Researcher: The target is a DUF1573 domain-containing protein from Desulfobacula sp.
Target sequence: MKKKTIFYLIWVIVFSISSCYAQDWELIGEKSVVGKKKVTDIEINNQGTSYKKIRFGVKNTALTIRKIIAYSQDGQKYEIDSPSYIKKDEFSPSISFSEKGIKLIKVRLIYRTKRHVIVQLYGIKAST
Starting nanobody, our first reference, numbered sequentially along the chain: EVQLQASGGGLVQAGGSLRLSCAASGSGFSVLDMAWYRQSPGKERELVAKSLRTHPYLADSVKGRFTISNDAAKNTVDLQMNSLKPEDTAVYYCNAEVVYLGDPDPDVEDVWGQGTQVTVSS

Folding the sequences together gives this model.
């Protein structure tokens, strides 16, 4: 009985450590889109926050990203001409900004998809 | 082909007000965001205000004095300019970011109006 209890505690500790590795990436926006539109904007949750990295996740079907335009609170835009193909339930390559980050307000995608796709935008906060 | 028509410029005394208006007309495109830029003689064109839907941008030099508003159904953007200063004297340009609907491989393109003079006298 005591050996099983000790084994349970070790298992809980190992499991808890493993779950901490995902905390840097935060879901900051989401948009459902269809193939015929080809251009969409994803609005950012928690505006006023600076992000140093972003990436995209997709649900339901695959997504081709042809161009990304990031818009910051200071009126600047950042054009990222880095095409990528993202399979269902996978992530894009990450996009890095400066170490201070940008106060991101929205991201514009130029995209292709065959069917309805749910596009998720993730970000890593810049250091304060 | 998209065309931007701006109006509302002119001569005004310092402390006065003007309202600039810009409309995008034509067919076969969608307007995404609209903005106002200005250019004084010998200076580079600068962003004054940008209609980012629910998150308008205003340059620091005009905050509290200028207000940007848009009507997406009419493809119009307005710049309300209050408490005008001689330093606000410039040619004001309307800008629109557009996408052409018939393009099988679209991109976002900037379209510019021809400009309207604003002169603020002391």
């Amino acid at each position: 009985m005591k050996k099983k209890t000790i084994f349970y505690l070790i298992w809980v500790i190992v499991f808890s450590i493993s779950s901490c590795y995902a905390q840097d990436w935060e879901l900051i926006g989401e948009k459902s889109v269809v193939g015929k539109k080809k251009v969409t904007d994803i609005e950012i949750n928690n505006q006023g926050t600076s992000y140093k990295k972003i990436r995209f996740g997709v649900k339901n079907t695959a997504l081709t990203i042809r161009k990304i335009i990031a818009y910051s609170q200071d009126g600047q835009k950042y054009e990222i001409d880095s095409p990528s193909y993202i399979k269902k339930d996978e992530f894009s390559p990450s996009i890095s900004f400066s170490e201070k980050g940008i106060k991101l307000i929205k991201v514009r995608l130029i995209y292709r998809t065959k069917r309805h796709v749910i596009v998720q935008l993730y970000g890593i906060k810049a250091s304060t | 082909e998209v065309q931007l028509q701006a109006s509302g410029g002119g001569l005004v005394q310092a402390g006065g007000s003007l309202r600039l208006s810009c409309a995008a007309s034509g067919s076969g495109f969608s307007v995404l965001d609209m903005a106002w830029y200005r250019q004084s003689p010998g200076k580079e064109r600068e962003l004054v205000a940008k209609s980012l839907r629910t998150h308008p941008y205003l340059a620091d030099s005009v905050k509290g004095r200028f207000t940007i508003s848009n009507d997406a159904a009419k493809n119009t953007v307005d710049l309300q300019m209050n408490s005008l200063k001689p330093e606000d004297t410039a040619v004001y340009y309307c800008n629109a970011e557009v996408v052409y609907l018939g393009d099988p491989d679209p991109d976002v393109e900037d379209v510019w109006g021809q400009g309207t003079q604003v002169t603020v006298s002391s």
All the structures and binding changes we discuss are a computer model's predictions; none of them has been observed in an experiment.

Researcher: What happens with L32I in CDR1 together with L52G in CDR2?

Modeller: L32I with L52G comes out far behind in the prediction, so the reference stays as it is. There, the binder's L32 lies against target R108 and its L52 against target Y71. The model gives no trustworthy pose for the new pair, so its contacts can't be read. One likely factor is that glycine has no side chain to cover Y71, though L32I may matter too.

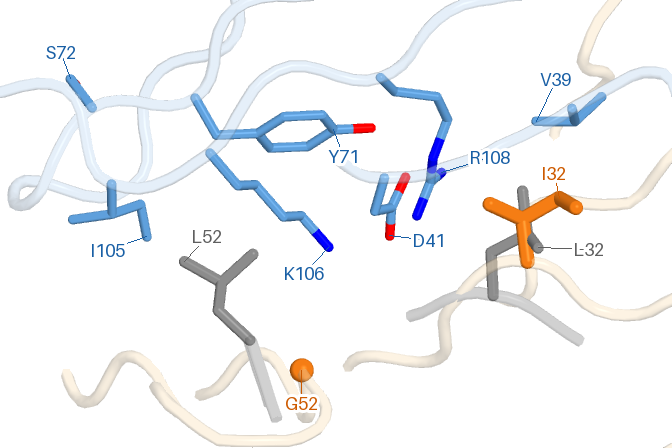
Close-up of L32I and L52G, with the old side chains in gray, the new ones in orange and target residues such as Y71 and R108 in blue. Throughout, dashed lines are the polar contacts of just the one model drawn; the discussion ignores those that don't recur across predictions.

Researcher: And L52M with R53G, neighbours in CDR2?

Modeller: This design comes out ahead in the prediction, and both substitutions carry forward into the reference. M52 still rests on target Y71, as L52 did. R53 formed a salt bridge with target D41 but also sat near target K106, a like charge; G53 has only a faint contact with target E43. Removing the arginine probably removes some repulsion along with the attraction, which may be why the salt bridge isn't missed. The pair doesn't show which substitution helps.

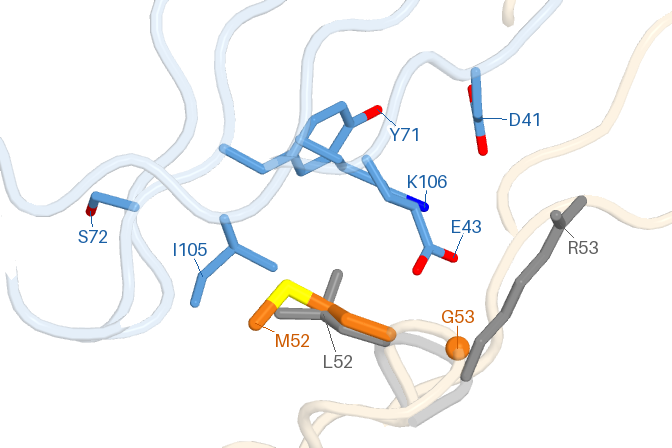
Close-up of L52M and R53G, with target residues D41, Y71 and K106 among those drawn.

Researcher: Moving to CDR3, what do D107Q and V108W do to the new reference?

Modeller: Predicted affinity is much lower for D107Q with V108W, and neither is kept. D107 forms a salt bridge with target K67, while Q107 finds no steady partner. W108 still covers target I69 and I110, as V108 did, and adds K67. Elsewhere, the binder's P104 loses its backbone hydrogen bond to target K38, while T54 gains a hydrogen bond to target E43. A plausible reason is that neutral glutamine can't replace the charge attraction to K67.

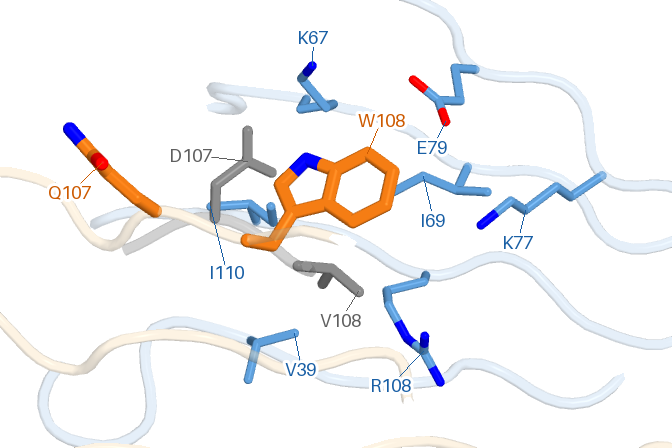
Close-up of D107Q and V108W, with target residues K67, I69 and I110 among those drawn.

Researcher: What about D33E in CDR1 combined with D110S in CDR3?

Modeller: That design falls far behind the reference in the prediction. D33 forms salt bridges with target K106 and R108, even with target D41, a like charge, close by. D110 forms one with target K77. No pose for the variant is reliable enough to show what replaces them. Serine gives up the negative charge, which may contribute, whereas glutamate keeps it on a longer side chain; the two effects can't be separated.

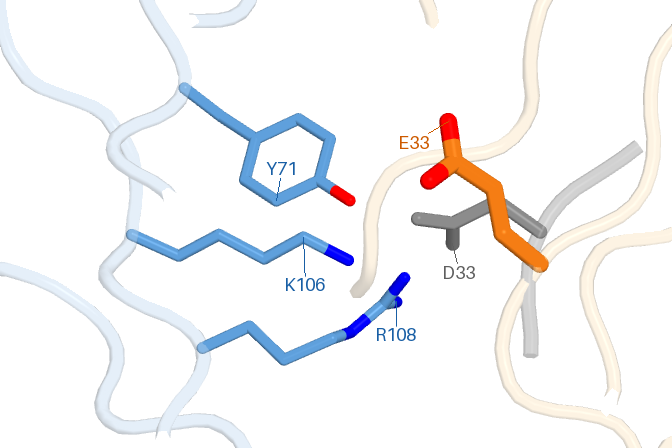
Close-up of D33E, with target residues Y71, K106 and R108 drawn.

Researcher: How does Y57F in CDR2 fare alongside D105F in CDR3?

Modeller: Y57F with D105F is about level with the reference in predicted affinity, so neither is carried forward. F57 keeps Y57's contact with target D74 and G75, which suggests that the aromatic ring matters more here than the hydroxyl. D105 loses its salt bridges with target R66 and R112, though F105 still lies against R66. T54 also gains a hydrogen bond to target E43, which might offset part of that loss.

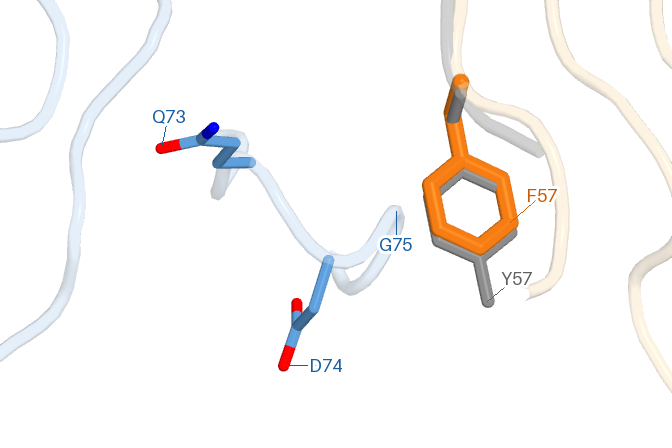
Close-up of Y57F, with target residues Q73, D74 and G75 drawn.

Researcher: Next come H55Y and L58Y, both in CDR2. What does the model say?

Modeller: H55Y with L58Y comes out ahead in the prediction, and both join the reference. H55 hydrogen-bonds to target Q47 and packs against Q47 and I105. Y55 instead hydrogen-bonds to target Q73 and packs against Q73 and I105. Position 58 has no steady target contact before or after. Nearby, M52 now reaches target G75, and T54 hydrogen-bonds to target E43 through both backbone and side chain. Tyrosine's larger aromatic surface, with a polar group still available, probably suits this spot, though L58Y isn't tested apart from it.

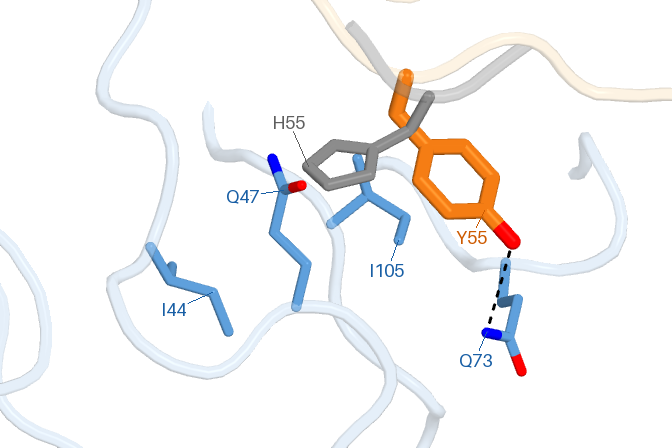
Close-up of H55Y, with target residues Q47, Q73 and I105 among those drawn.

Researcher: Does the reference tolerate D33P in CDR1 with P106R in CDR3?

Modeller: Not according to the model: D33P with P106R comes out far behind. The reference has D33 paired with target K106 and R108, and P106 resting on target K38. The variant's pose is too uncertain to describe. On charge alone, both changes look unfavourable, since P33 can't attract K106 or R108 and R106 would bring a positive charge towards K38.

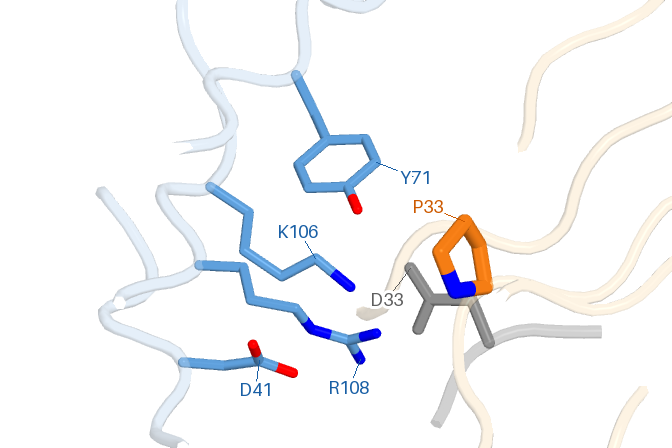
Close-up of D33P, with target residues D41, K106 and R108 among those drawn.

Researcher: What if three positions change together: L32D in CDR1, plus M52Y and Y55S in CDR2?

Modeller: Predicted affinity is far lower for this triple, and the reference is unchanged. D32 loses L32's contact with target R108. Y52 still covers target Y71 and I105 but leaves G75. S55 only grazes target Q47 and I105, without the hydrogen bond to Q73. The side chain of Y57 gains a hydrogen bond to the backbone of target D74, but T54 loses all its contacts with target E43. Serine is probably too small to replace Y55's coverage, though the triple doesn't isolate it.

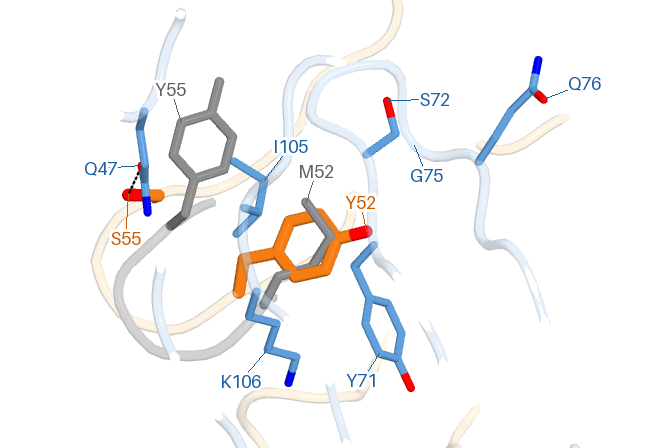
Close-up of M52Y and Y55S, with target residues Q47, Y71, G75 and I105 among those drawn.

Researcher: And Y57H in CDR2 with D107W in CDR3?

Modeller: Y57H with D107W ends up far behind the reference in the prediction. Y57 normally covers target D74 and G75, while D107 holds target K67 through a salt bridge. The model doesn't settle on a dependable pose for the variant, so the contacts can't explain the drop. One candidate is the missing negative charge opposite K67, which tryptophan can't supply.

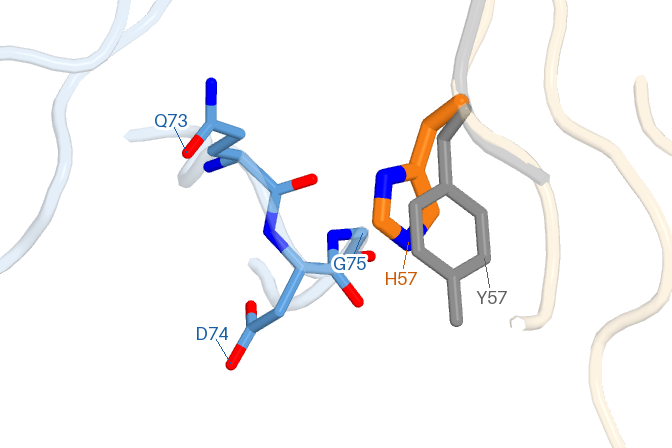
Close-up of Y57H laid onto the earlier design's pose, with target residues Q73, D74 and G75 drawn.

Researcher: Suppose Y57D is paired with D105E.

Modeller: That pair also comes out far behind in the prediction. The binder is modelled in a different pose, where neither D57 nor E105 has a steady target contact. The reference has Y57 against target D74 and G75, and D105 in a salt bridge with target R66. Aspartate lacks tyrosine's ring and brings a negative charge towards D74, which may be part of the problem. D105E preserves the charge, so lost charge doesn't explain that half.

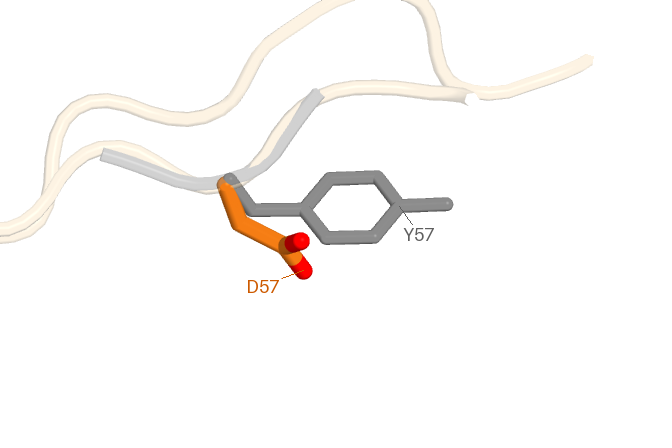
Close-up of Y57D with the old binder laid onto the new pose, where no target residue is close enough to be drawn.

Researcher: How about L32Q and D33A in CDR1, with D110E in CDR3?

Modeller: This design is predicted to bind far more weakly than the reference. The contacts at stake are L32 on target R108, D33 with target K106 and R108, and D110 with target K77. What becomes of them is unclear, because the modelled pose can't be trusted. Alanine's lack of charge opposite K106 and R108 is a reasonable suspect. D110E keeps its charge, and its share of the loss is unknown.

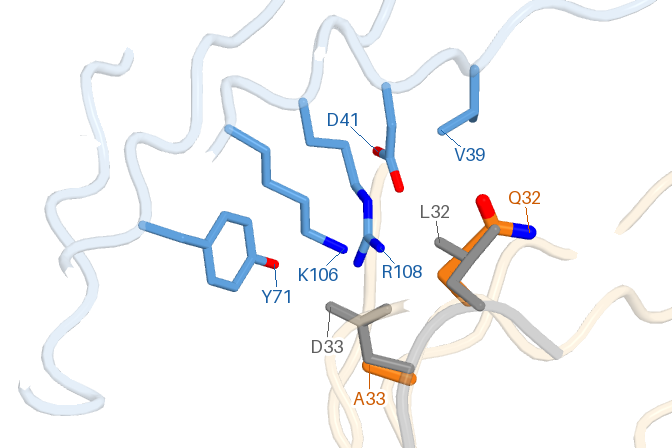
Close-up of L32Q and D33A, with target residues V39, K106 and R108 among those drawn.

Researcher: What does L32W do in company with G53P?

Modeller: L32W with G53P comes out behind in the prediction, so the reference holds. W32 touches more of the target than L32 does, covering V39, T40 and D41 as well as R108. P53 has the same faint contacts with target E43 and K106 as G53. The losses are in CDR2: M52 leaves target G75, and T54 gives up both hydrogen bonds to target E43. D107 gains a contact with target I110. Perhaps the bulky tryptophan wins its own contacts at the expense of its neighbours' fit, but proline could also be involved.

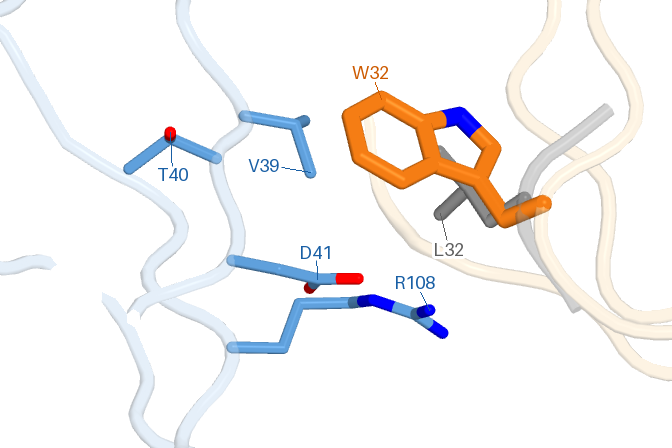
Close-up of L32W, with target residues V39, T40, D41 and R108 drawn.

Researcher: Then Y55F in CDR2 with V108F in CDR3?

Modeller: Y55F with V108F drops far behind the reference in the prediction. F55 touches target Q47 and I105 but no longer hydrogen-bonds to Q73, presumably because phenylalanine lacks the hydroxyl. F108 stays on target I69 but leaves I110. M52 also loses target G75, T54 no longer packs against target E43, and P104 loses its backbone hydrogen bond to target K38. L32's new contact with target V39 doesn't make up for this, and neither substitution can be blamed alone.

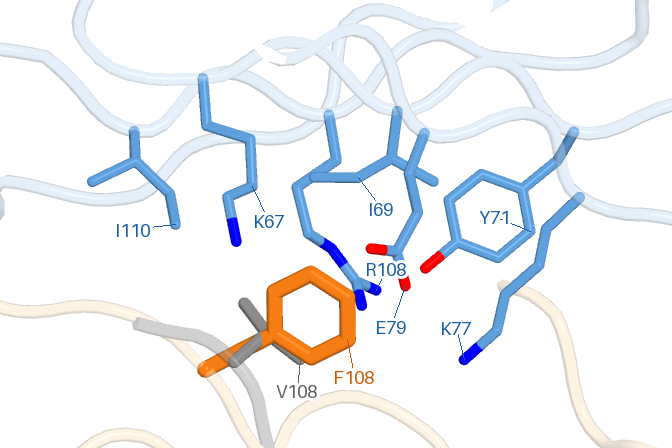
Close-up of V108F, with target residues I69, R108 and I110 among those drawn.

Researcher: What happens when both CDR2 tyrosines change, as Y55R and Y57S?

Modeller: The double substitution comes out far behind in the prediction. R55 only brushes target I44, N45, Q47 and I105. S57's side chain hydrogen-bonds to the backbone of target Q73, D74 and G75, but no longer packs there as Y57 does. M52 loses target G75, T54 loses its backbone hydrogen bond to target E43, and K50 moves away from the like charge of target K77. The new polar contacts probably don't compensate for two missing aromatic rings.

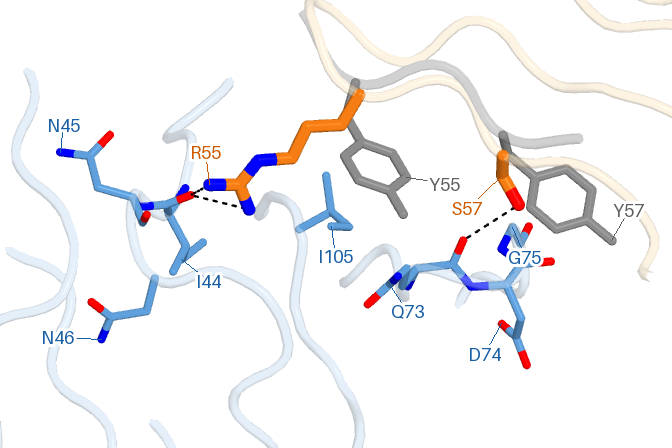
Close-up of Y55R and Y57S, with target residues Q73, D74, G75 and I105 among those drawn.

Researcher: And larger side chains in CDR2, T54Y with Y55W?

Modeller: Predicted affinity is again far lower than the reference's. Y54 still packs against target E43 but makes neither of T54's hydrogen bonds to it. W55 rests on target Q47, giving up Y55's contacts with Q73 and I105, and M52 loses target G75. The extra bulk may disturb this stretch, though the pair doesn't show which side chain does more harm.

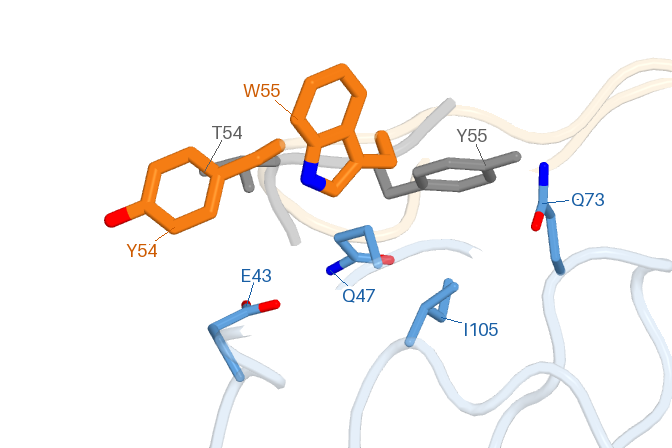
Close-up of T54Y and Y55W, with target residues E43, Q47, Q73 and I105 drawn.

Researcher: What about D33N in CDR1 with Y57F in CDR2?

Modeller: D33N with Y57F lands far behind the reference in the prediction. N33 hydrogen-bonds to target K106, but the salt bridges to K106 and R108 are gone. F57 still covers target D74 and G75. T54 loses its backbone hydrogen bond to target E43 and its packing there, and K50 is no longer close to target K77. Because Y57F also belongs to the pair that came out level, suspicion falls on the lost charge at position 33, though that earlier test used a different reference.

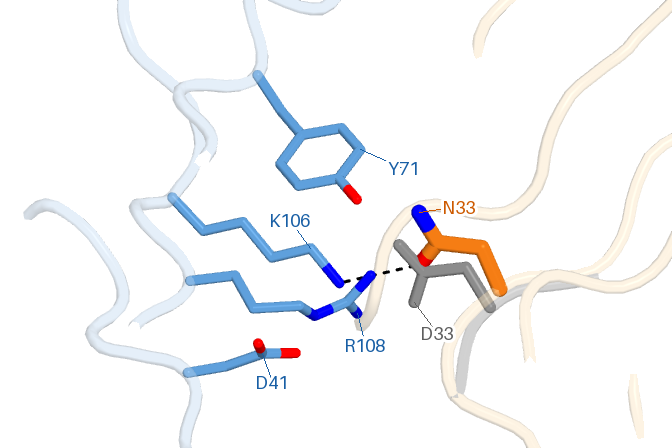
Close-up of D33N, with target residues D41, Y71, K106 and R108 drawn.

Researcher: Does D33Y with Y57Q look any different?

Modeller: D33Y with Y57Q is also far behind in the prediction. The reference contacts in question are D33 with target K106 and R108, and Y57 on target D74 and G75. The variant has no pose firm enough to show what happens to them. Both substitutions remove something that seems useful, a negative charge at 33 and an aromatic ring at 57, so either could account for the loss.

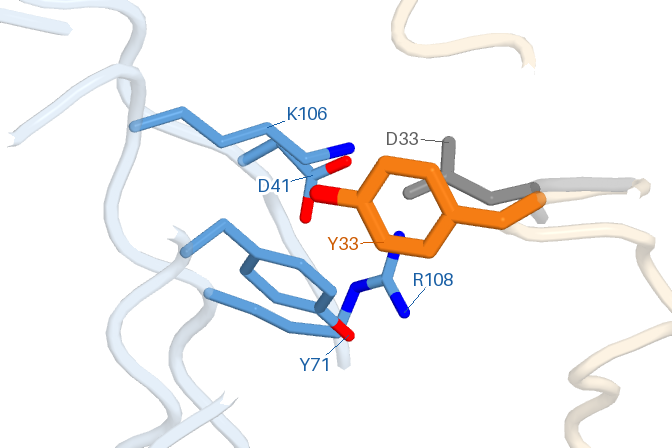
Close-up of D33Y laid onto the earlier design's pose, with target residues D41, K106 and R108 among those drawn.

Researcher: What do T54S and P56A in CDR2 do with V99T in CDR3?

Modeller: This triple comes out ahead in the prediction, and all three substitutions enter the reference. S54 keeps both hydrogen bonds to target E43, plausibly because serine retains a hydroxyl, but loses T54's packing there. Position 56 has no steady target contact either way, and T99 stays against target V39 as V99 did. L32 now also reaches V39, and Y55's side chain hydrogen-bonds to the backbone of target Q73. M52 loses target G75. These modest shifts don't clearly explain the gain.

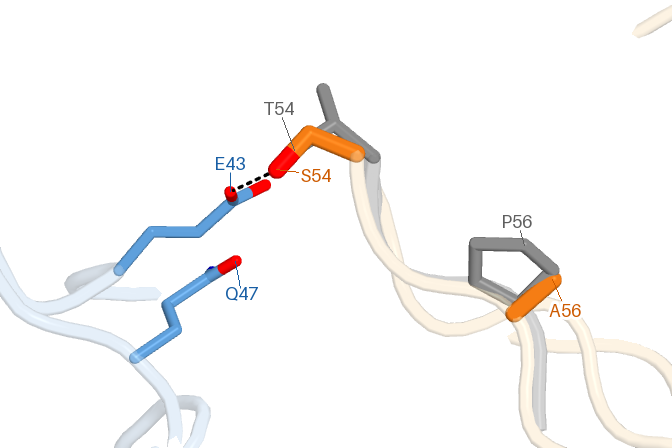
Close-up of T54S and P56A, with target residues E43 and Q47 drawn.

Researcher: Which design stands as the overall best?

Modeller: The current reference does. It carries L52M, R53G, T54S, H55Y, P56A, L58Y and V99T, and comes out far ahead of the starting nanobody in the prediction.
Final sequence: EVQLQASGGGLVQAGGSLRLSCAASGSGFSVLDMAWYRQSPGKERELVAKSMGSYAYYADSVKGRFTISNDAAKNTVDLQMNSLKPEDTAVYYCNAEVTYLGDPDPDVEDVWGQGTQVTVSS

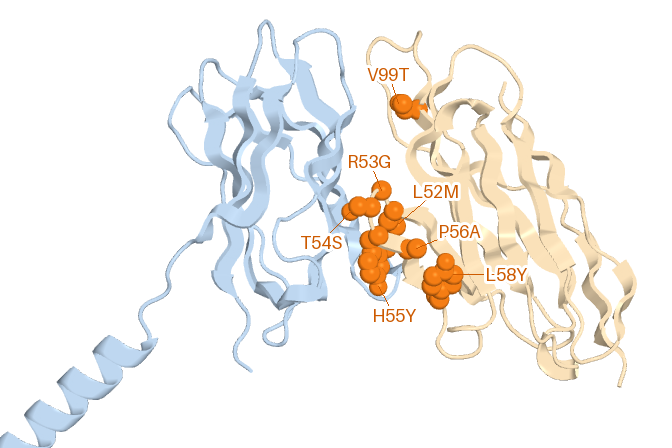
The whole final complex, with the target in pale blue, the binder in pale orange and the side chains that differ from the start shown as orange spheres.

Researcher: So what does this target want from a binder?

Modeller: The predictions favor acidic side chains facing the target's lysines and arginines. Aspartate at 33 answers K106 and R108; E, P, A, N and Y all come out far behind there, so even a longer acid may not serve. In CDR3, D107 faces K67 and D110 faces K77, and every design that changes either falls far behind. E97, which bridges K77 and R108, is never varied. D105 seems more forgiving, since D105F with Y57F comes out level.

In CDR2, the predictions favor an aromatic ring at 57 and tyrosine at 55, where S, F, R and W all belong to losing designs. They also favor a small hydroxyl-bearing residue at 54, beside E43, and a greasy side chain such as methionine at 52, over Y71. Leucine at 32 and valine at 108 hold up against every replacement tried, larger ones included.

What to avoid, on this evidence, is removing negative charge at 33, 107 or 110, trimming the tyrosines, or adding bulk at 54. The arginine at 53 appears dispensable. Nearly all of this comes from substitutions made together, so each lesson about a single position remains an inference.